Engineer: A lone proline sits among acidic residues in a loop of our target, the omega subunit of bacterial DNA-directed RNA polymerase. The binder is an antibody Fv, numbered sequentially along each chain.

Target: MMLYPAMKDLLEKIPSRYELVNVVAHRAREIAAEAEAAGEPLDEKPVSIAIQEVADGKLEAPEDQENETTEEETHD

Starting binder: VH: QVQLVQSGSEVKKPGASVTVSCKASGYSSTVRLIHWVRQAPGQGLEWIGWIRKRKGKANYGQKFEDRVSMTRETSISTAYMELRSLRSDDTAVYYCLTTAFYGGDYFEYWGQGTLVTVSS VL: DIQMTQSPSTLSASVGDRVTITCRASQTIEDNLAWYQQKPGKAPNILIYKADIVVNGVPARFSGGGSGTEFTLTISGLQPDDFATYYCQQRGPSSSTFGQGTKVEIK

The predicted pose of the binder on its target:
């Protein structure tokens, strides 16, 4: 049994719980859309994949990333 | 950037088995699927199957179900495809491949291919 | 399994020509179709996925169309680099199938 990633590890990457939820939710929708476009089944639920991406340091709070059109982050 | 590096070419006799490995580098632990495709000399492409990274679930093309096994070793980012009961018409270049999206753009990464020759 | 039939099997064309390759599925695959280009001795390169989405970096002269059971790959203004073999691929959740290929040759 593996309880991974732990909330502590996720918050080290994105220290705001509200931002973490939003980043994960948005990324999960992207993952689902990408899998559908590629015609491939997903290995896991999109949310689980997104959570692992946060834990791996692949996703950051919006202020430092331009993965989406027009993210409004004003500062650090 | 993902790179897929496959094991070297093999010469086998009919009835033997072959295992081709496919090592991924530059790819996160969230890799979705590894597909296997082959191409006999002078022939078209033939899908063999795919294997998921987590859970190790695989789907095989109907032609190969009885003779193919796919596995993954996550700790070394390596996928394996075993083809058993080899026949001369299994002579082909075997490819592994995976897909990715970066910034909304679609990418495919193919291994270099592994020639398997089956002859008496 | 879903059968994919390409036509023609071989196509002779000149630089500058507009060429169209057709791929027919034995049952509807909606828009779950990809096109590949392959040159001798090399792995295939994807050109188009989801029937009409051109992969980044693929020249604008390549376009895809169709849905359901009939699909096309069009090259508008054939270049020397385009003489190759082209494959369609249906992509399903449990299996995948390629067409038999279309070789585009110099006339």
């Amino acid at each position: 049994m593996m309880l991974y990633p732990a909330m502590k590890d996720l918050l080290e990457k994105i220290p705001s719980r509200y931002e973490l939820v939003n980043v994960v939710a948005h990324r999960a929708r992207e993952i689902a859309a990408e899998a559908e476009a590629a015609g491939e089944p997903l290995d896991e639920k999109p949310v689980s994949i997104a959570i692992q991406e946060v834990a791996d340091g692949k996703l950051e709070a919006p202020e430092d990333q331009e993965n989406e059109t027009t993210e409004e982050e004003t500062h650090d | 950037q993902v790179q897929l590096v496959q094991s070297g070419s093999e010469v086998k006799k009919p009835g033997a088995s072959v295992t081709v490995s496919c090592k991924a580098s530059g790819y996160s632990s969230t890799v979705r699927l590894i597909h296997w495709v082959r191409q006999a000399p002078g022939q078209g492409l033939e899908w063999i199957g795919w294997i998921r990274k987590r859970k190790g679930k695989a789907n095989y093309g109907q032609k190969f179900e009885d003779r193919v096994s796919m596995t993954r070793e996550t700790s070394i980012s390596t996928a394996y495809m075993e083809l058993r009961s080899l026949r001369s018409d299994d002579t082909a270049v075997y490819y592994c491949l995976t897909t990715a999206f970066y910034g909304g753009d679609y990418f495919e990464y193919w291994g270099q291919g592994t020639l398997v020759t089956v002859s008496s | 399994d879903i059968q994919m039939t390409q036509s023609p099997s071989t196509l002779s064309a000149s630089v500058g020509d507009r060429v169209t390759i057709t791929c027919r599925a034995s049952q509807t695959i909606e828009d779950n179709l990809a096109w590949y280009q392959q040159k001798p001795g090399k792995a295939p390169n994807i050109l188009i996925y989801k029937a009409d989405i051109v992969v980044n970096g693929v020249p604008a002269r390549f376009s895809g169309g169709g849905s359901g059971t009939e699909f096309t790959l069009t090259i508008s203004g054939l270049q020397p680099d385009d003489f190759a073999t082209y494959y369609c691929q249906q992509r399903g959740p449990s299996s995948s199938t390629f067409g038999q290929g279309t070789k585009v040759e110099i006339k």

Analyst: Every structure and outcome here comes from computation rather than measurement. The starting design, our first lead, has no reliable pose on the target.

Engineer: Take heavy L33D in CDR-H1, where the leucine has no contacts we can assign. If built, would it beat the current lead at binding?

Analyst: Probably not; it is predicted to fall short. The pose stays uncertain, so contacts offer no explanation.

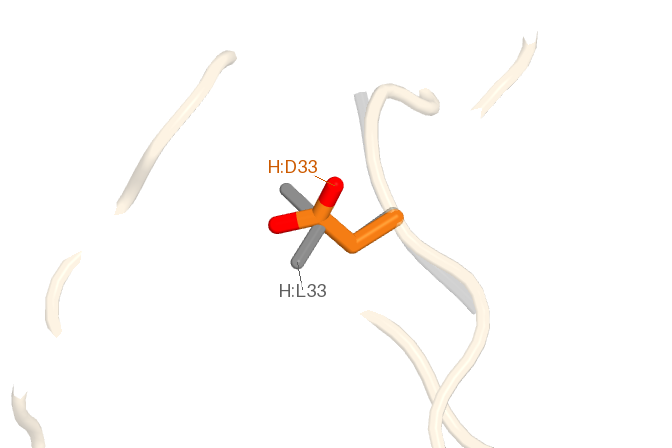
Heavy L33D, with the old binder laid onto the new pose, the old side chain gray, the new one orange, and no target residue (blue in other close-ups) near enough to draw. The close-ups each come from a single predicted structure, whose polar contacts are dashed; the description keeps to bonds found in a majority of the models.

Engineer: Do heavy S28W, H35T and Y106R, also at positions without defined contacts, make it bind better?

Analyst: No, it is predicted to bind worse. Again no dependable pose emerges, and the changes cannot be judged separately.

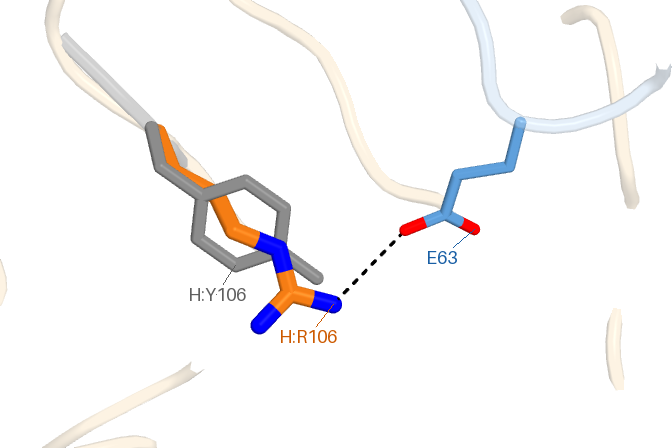
Heavy Y106R and target E63, with the old binder laid onto the new pose.

Engineer: Could heavy S28G, W50Y and F101L, made on that same unplaced design, cost it some grip?

Analyst: Yes, the predicted grip loosens. All three side chains shrink, but without a settled pose the cause is unclear.

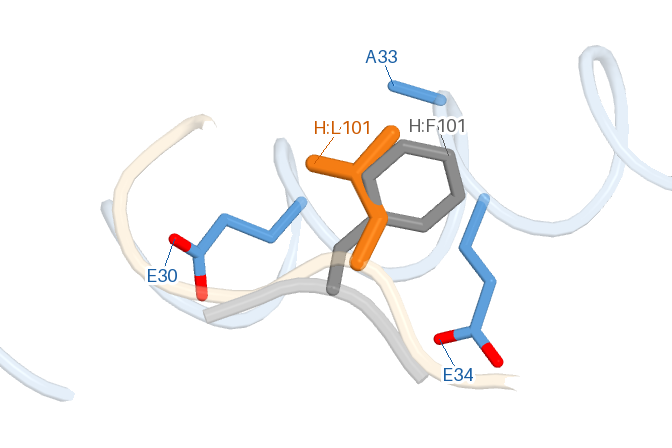
Heavy F101L and target E30, A33 and E34, with the old binder laid onto the new pose.

Engineer: Do heavy L33Y and A100T hurt binding? Neither old residue has a known partner.

Analyst: No, they are predicted to help, and both enter the current lead. A pose now appears: heavy Y33 rests against target E40 and the loop proline, P41, and hydrogen-bonds to that proline's backbone. Heavy T100 only grazes target E34. Tyrosine plausibly suits this loop by offering both a flat ring and a hydroxyl, though neither change is tested alone.

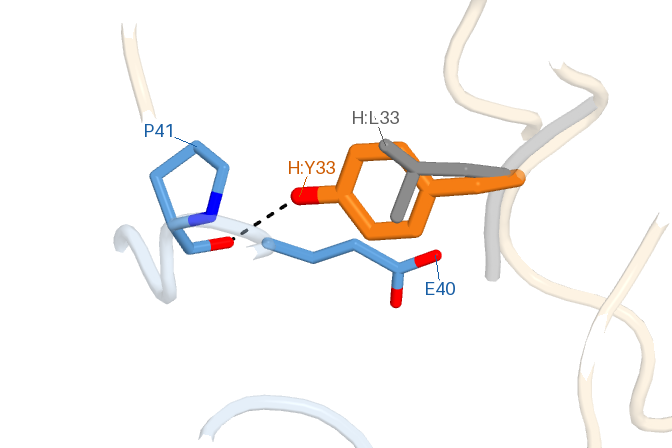
Heavy L33Y and target E40 and P41, with the old binder laid onto the new pose.

Engineer: Light R91 in CDR-L3 hydrogen-bonds to the backbone of target A37 and lies against A38. Is light R91H deleterious?

Analyst: Yes, strongly so in the prediction, and the pose becomes unreliable. Backbone carbonyls at the end of a helix are available to donors, and histidine is probably too short to reach them as arginine does.

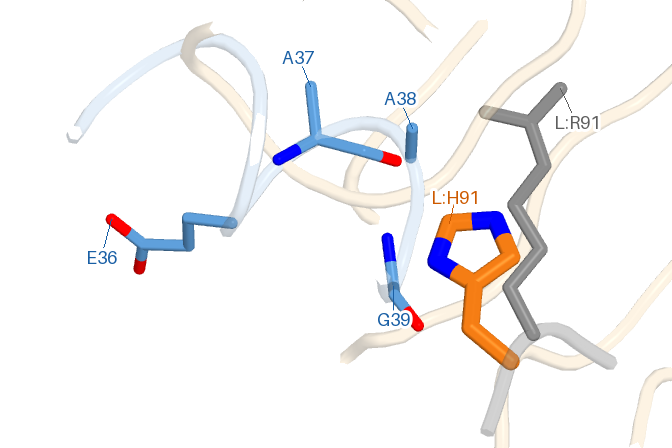
Light R91H and target E36, A37, A38 and G39, with the variant laid onto the earlier pose.

Engineer: Heavy S29 just brushes target K58. Would a heavy S29K variant outdo the current lead?

Analyst: Most likely, yes; predicted binding improves, and the change stays. Heavy K29 packs against target K58, and heavy T99 gains contact with target A38. Two lysines are an odd match by charge, but their long hydrocarbon stems may touch while the tips stay apart.

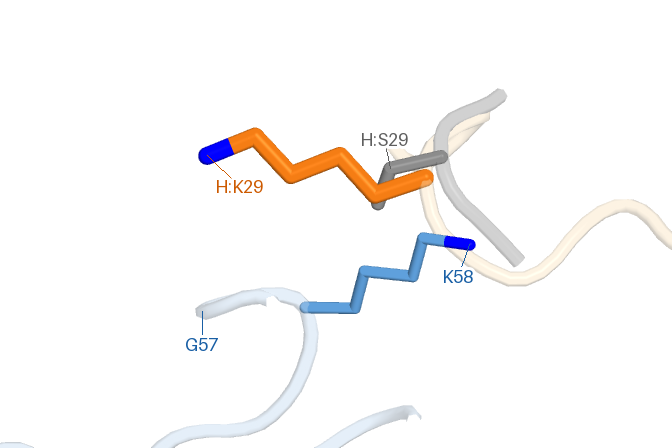
Heavy S29K with target G57 and K58.

Engineer: Heavy G103 in CDR-H3 makes a backbone hydrogen bond to target E30. Does heavy G103N improve binding?

Analyst: Yes, computed binding goes up, making this the current lead. That bond persists, while heavy F101 gains a backbone hydrogen bond to target E34 and contact with A37. Heavy T99 loses its hydrogen bonds to target E34 and E40. The benefit may come from the loop settling differently against the helix once it has a less flexible residue.

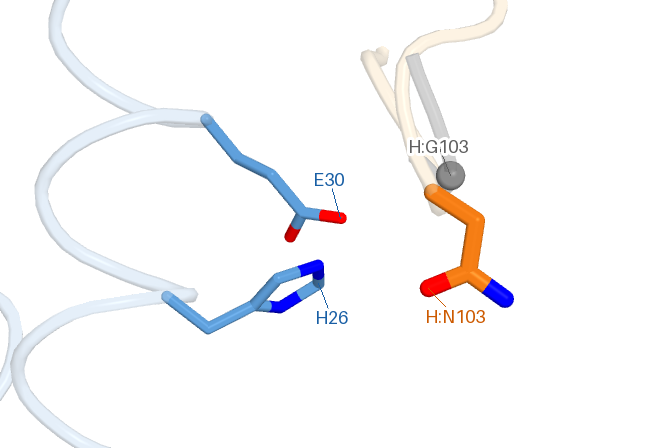
Heavy G103N with target H26 and E30.

Engineer: Heavy R54 lies against target E44 and forms a salt bridge with it. Heavy F101 covers target E30, A33, E34 and A37. Could heavy R54N with F101S weaken the grip?

Analyst: Yes, the modelled grip loosens sharply, and no trustworthy pose remains. Removing a positive charge and a large nonpolar surface together probably undermines two parts of the interface, in unknown shares.

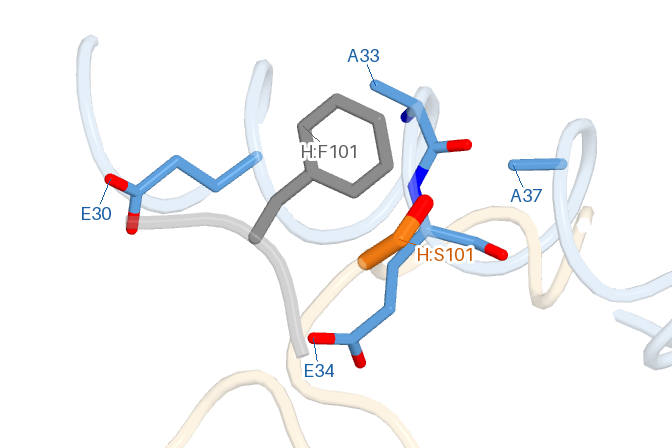
Heavy F101S and target E30, A33, E34 and A37, with the variant laid onto the earlier pose.

Engineer: Heavy V31 has no consistent contact with the target. Does heavy V31L hurt?

Analyst: Yes, it hurts predicted binding badly. Leucine finds no steady partner either. Heavy T99 regains its bond to target E40 but leaves A38, and heavy F101 loses its backbone bond to target E34. The larger residue may disturb how neighbouring loops sit.

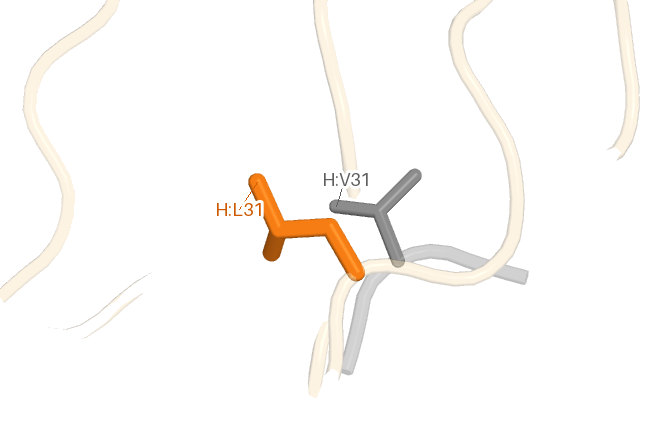
Heavy V31L, with no target residue near enough to draw.

Engineer: Heavy R32 leans on target I31, light G92 skims target G39, and light P93 meets target P41. Is heavy R32L with light G92S and P93S deleterious?

Analyst: Yes, the predicted loss is large, and the binder can no longer be placed with confidence. Losing arginine's reach or reshaping CDR-L3 could each be responsible, since glycine and proline both strongly influence loop shape.

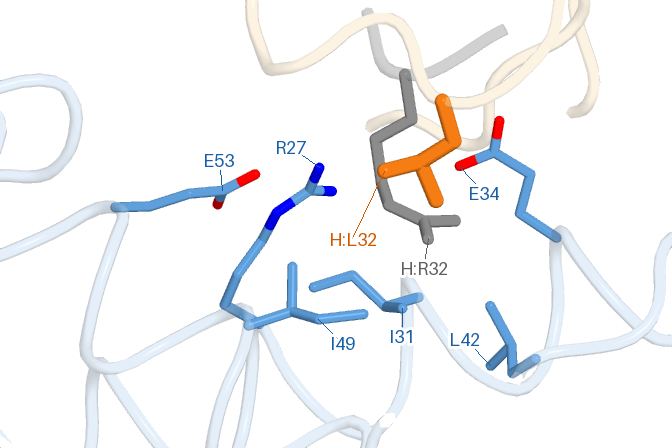
Heavy R32L with target R27, I31, E34, L42, I49 and E53.

Engineer: Suppose we combine heavy R32N, heavy F101L and light G92L, replacing the residues at target I31, the helix face around A33, and G39. Would that beat the current lead?

Analyst: Probably not; it is expected to fall far short. The pose is again unresolved. This step shares the loss of heavy R32 and light G92 with the previous one, but isolates neither.

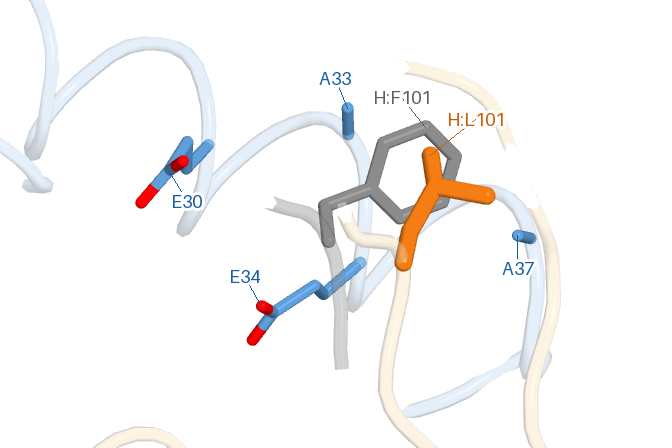
Heavy F101L with target E30, A33, E34 and A37.

Engineer: Back to heavy R54, with its packing and salt bridge at target E44. Does heavy R54K alone bind better?

Analyst: No, predicted binding is worse. Lysine keeps the salt bridge but loses the packing, and heavy R32 comes away from target I31. Charge alone seems insufficient here; arginine's broad, flat tip probably adds useful contact.

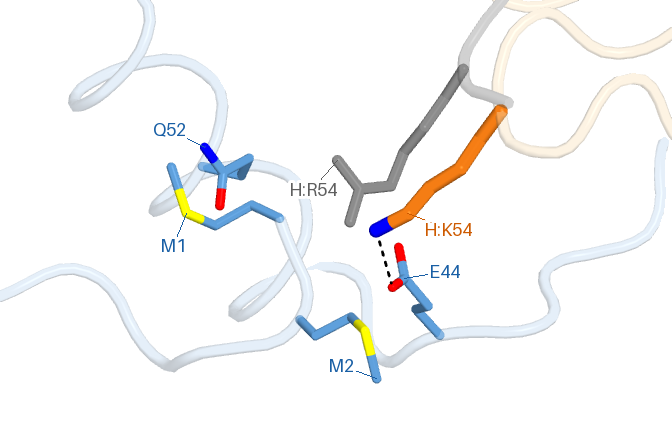
Heavy R54K with target M1, M2, E44 and Q52.

Engineer: Heavy Y27 has no lasting target contact, and heavy G104 only brushes target E30. Could heavy Y27F plus G104A cost some grip?

Analyst: Yes, a great deal in the prediction, and the pose turns uncertain. Those sparse contacts don't explain it. The loops may depend on glycine's backbone freedom or on the tyrosine hydroxyl.

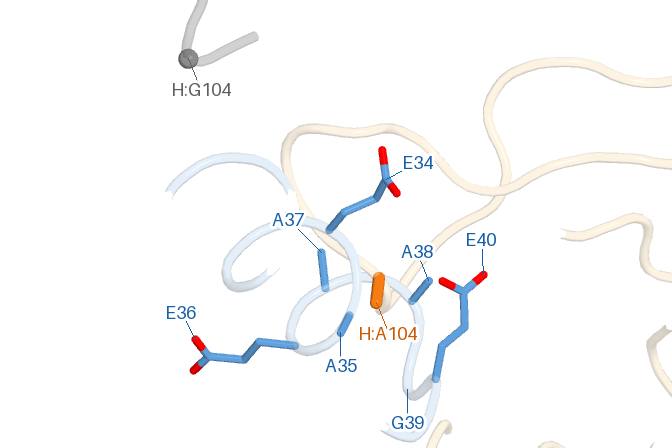
Heavy G104A and target residues E34 through E40, with the variant laid onto the earlier pose.

Engineer: Heavy T99 sits against target A38, heavy F101 spans target E30, A33, E34 and A37, and light G92 grazes target G39. Do heavy T99A, heavy F101M and light G92T hurt binding?

Analyst: No, they are predicted to help, and all three join the current lead. Heavy M101 packs against target A33 and E34 and keeps the backbone bond to E34. Heavy A99 lightly touches target E34 and A38, and light T92 still only grazes target G39. Flexible methionine may fit the helix more comfortably, but the contacts show no clear gain and no single change earns the credit.

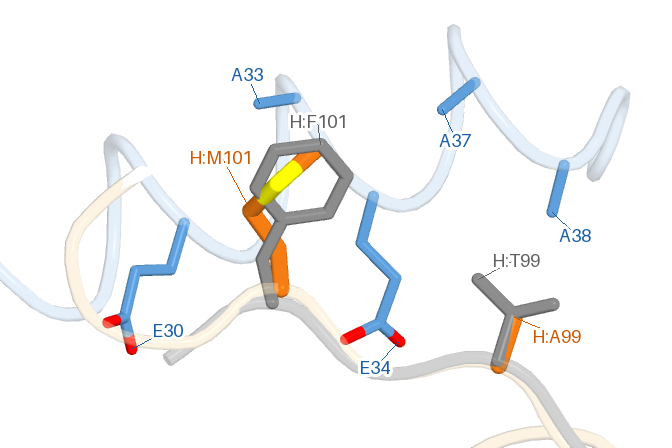
Heavy F101M and T99A with target E30, A33, E34, A37 and A38.

Engineer: Heavy K53 in CDR-H2 has no stable partner on the target. Is heavy K53L deleterious?

Analyst: No, it is predicted to be neutral, so the current lead keeps lysine. Leucine makes no steady contact either. Heavy R32 gains salt bridges with target E34 and E40, while heavy R54 loses its packing against target E44 and heavy K57 its bridge to target D43. These shifts may cancel out.

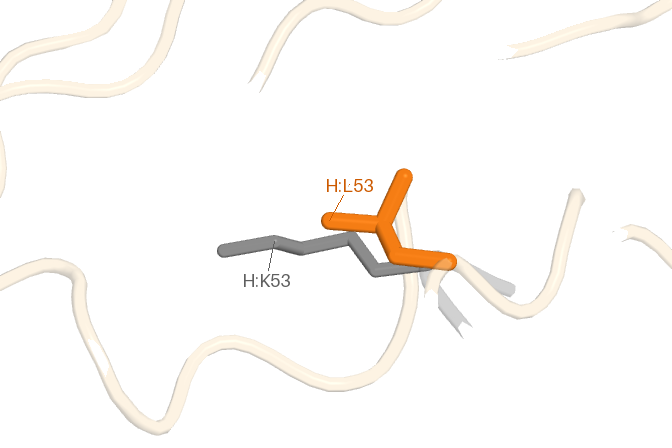
Heavy K53L, with no target residue near enough to draw.

Engineer: Heavy R54 pairs with target E44, and heavy M101 rests on target A33 and E34. If built, would heavy R54Y with M101N beat the current lead?

Analyst: Probably not; predicted binding falls far short. The pose shifts, heavy Y54 has no steady contact, and heavy N101 merely skims target E30 and A33. Tyrosine cannot form the salt bridge, and short, polar asparagine probably covers the helix poorly, though their effects aren't separated.

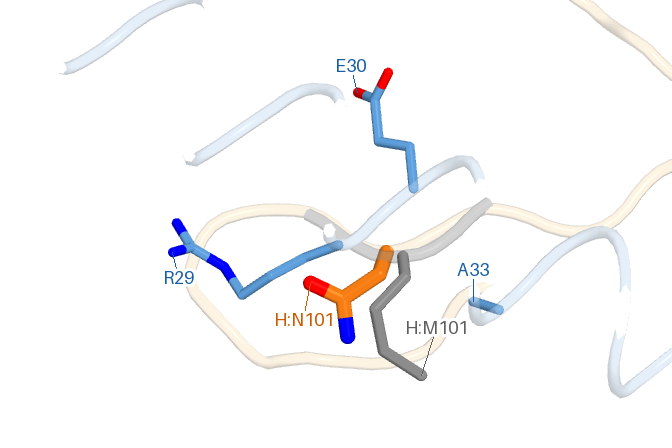
Heavy M101N and target R29, E30 and A33, with the old binder laid onto the new pose.

Engineer: Which design comes out best overall?

Analyst: The one carrying heavy S29K, L33Y, T99A, A100T, F101M and G103N, plus light G92T. Its predicted binding is far better than the starting design's, with moderate confidence in the modelled interface.

Final binder: VH: QVQLVQSGSEVKKPGASVTVSCKASGYSKTVRYIHWVRQAPGQGLEWIGWIRKRKGKANYGQKFEDRVSMTRETSISTAYMELRSLRSDDTAVYYCLTATMYNGDYFEYWGQGTLVTVSS VL: DIQMTQSPSTLSASVGDRVTITCRASQTIEDNLAWYQQKPGKAPNILIYKADIVVNGVPARFSGGGSGTEFTLTISGLQPDDFATYYCQQRTPSSSTFGQGTKVEIK

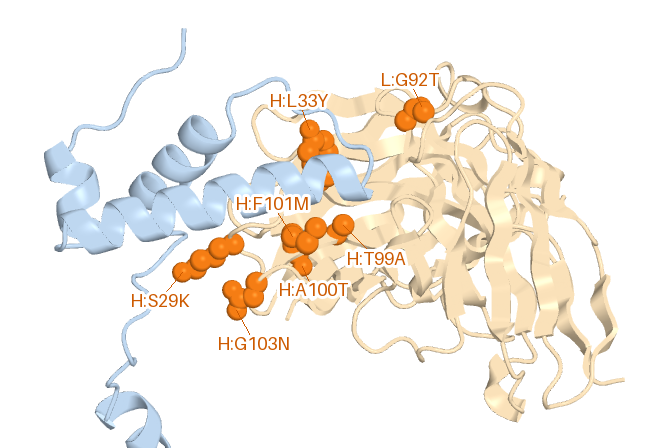
The whole final complex, with the target pale blue, the binder pale orange and side chains that differ from the start as orange spheres.

Engineer: So what does this target want from a binder?

Analyst: At the target's acidic loop, the predictions favor positive charges beside aromatic rings. Heavy R52 and K57 pair with target D43, and heavy R54 with target E44, where arginine does better than lysine. Heavy Y33 and W50 lie against target P41, while heavy H35 hydrogen-bonds to target E40.

Along the helix, they favor nonpolar cover for the alanines, with hydrogen-bond donors nearby. Heavy M101 covers target A33 and E34, heavy Y106 and light Y49 meet target A37, and light R91 reaches that alanine's backbone. Light K50 pairs with target E36, and in the final model heavy N103 bonds to target H26 and E30. Heavy K29, T30 and R32 add packing against target K58, R27 and I31 respectively.

The predictions argue against histidine at light 91 and leucine at heavy 31. From combined changes only, they also caution against small polar residues at heavy 101, uncharged ones at heavy 32 or 54, and altering heavy Y27 and G104 together. A position with little direct contact is not necessarily free to change.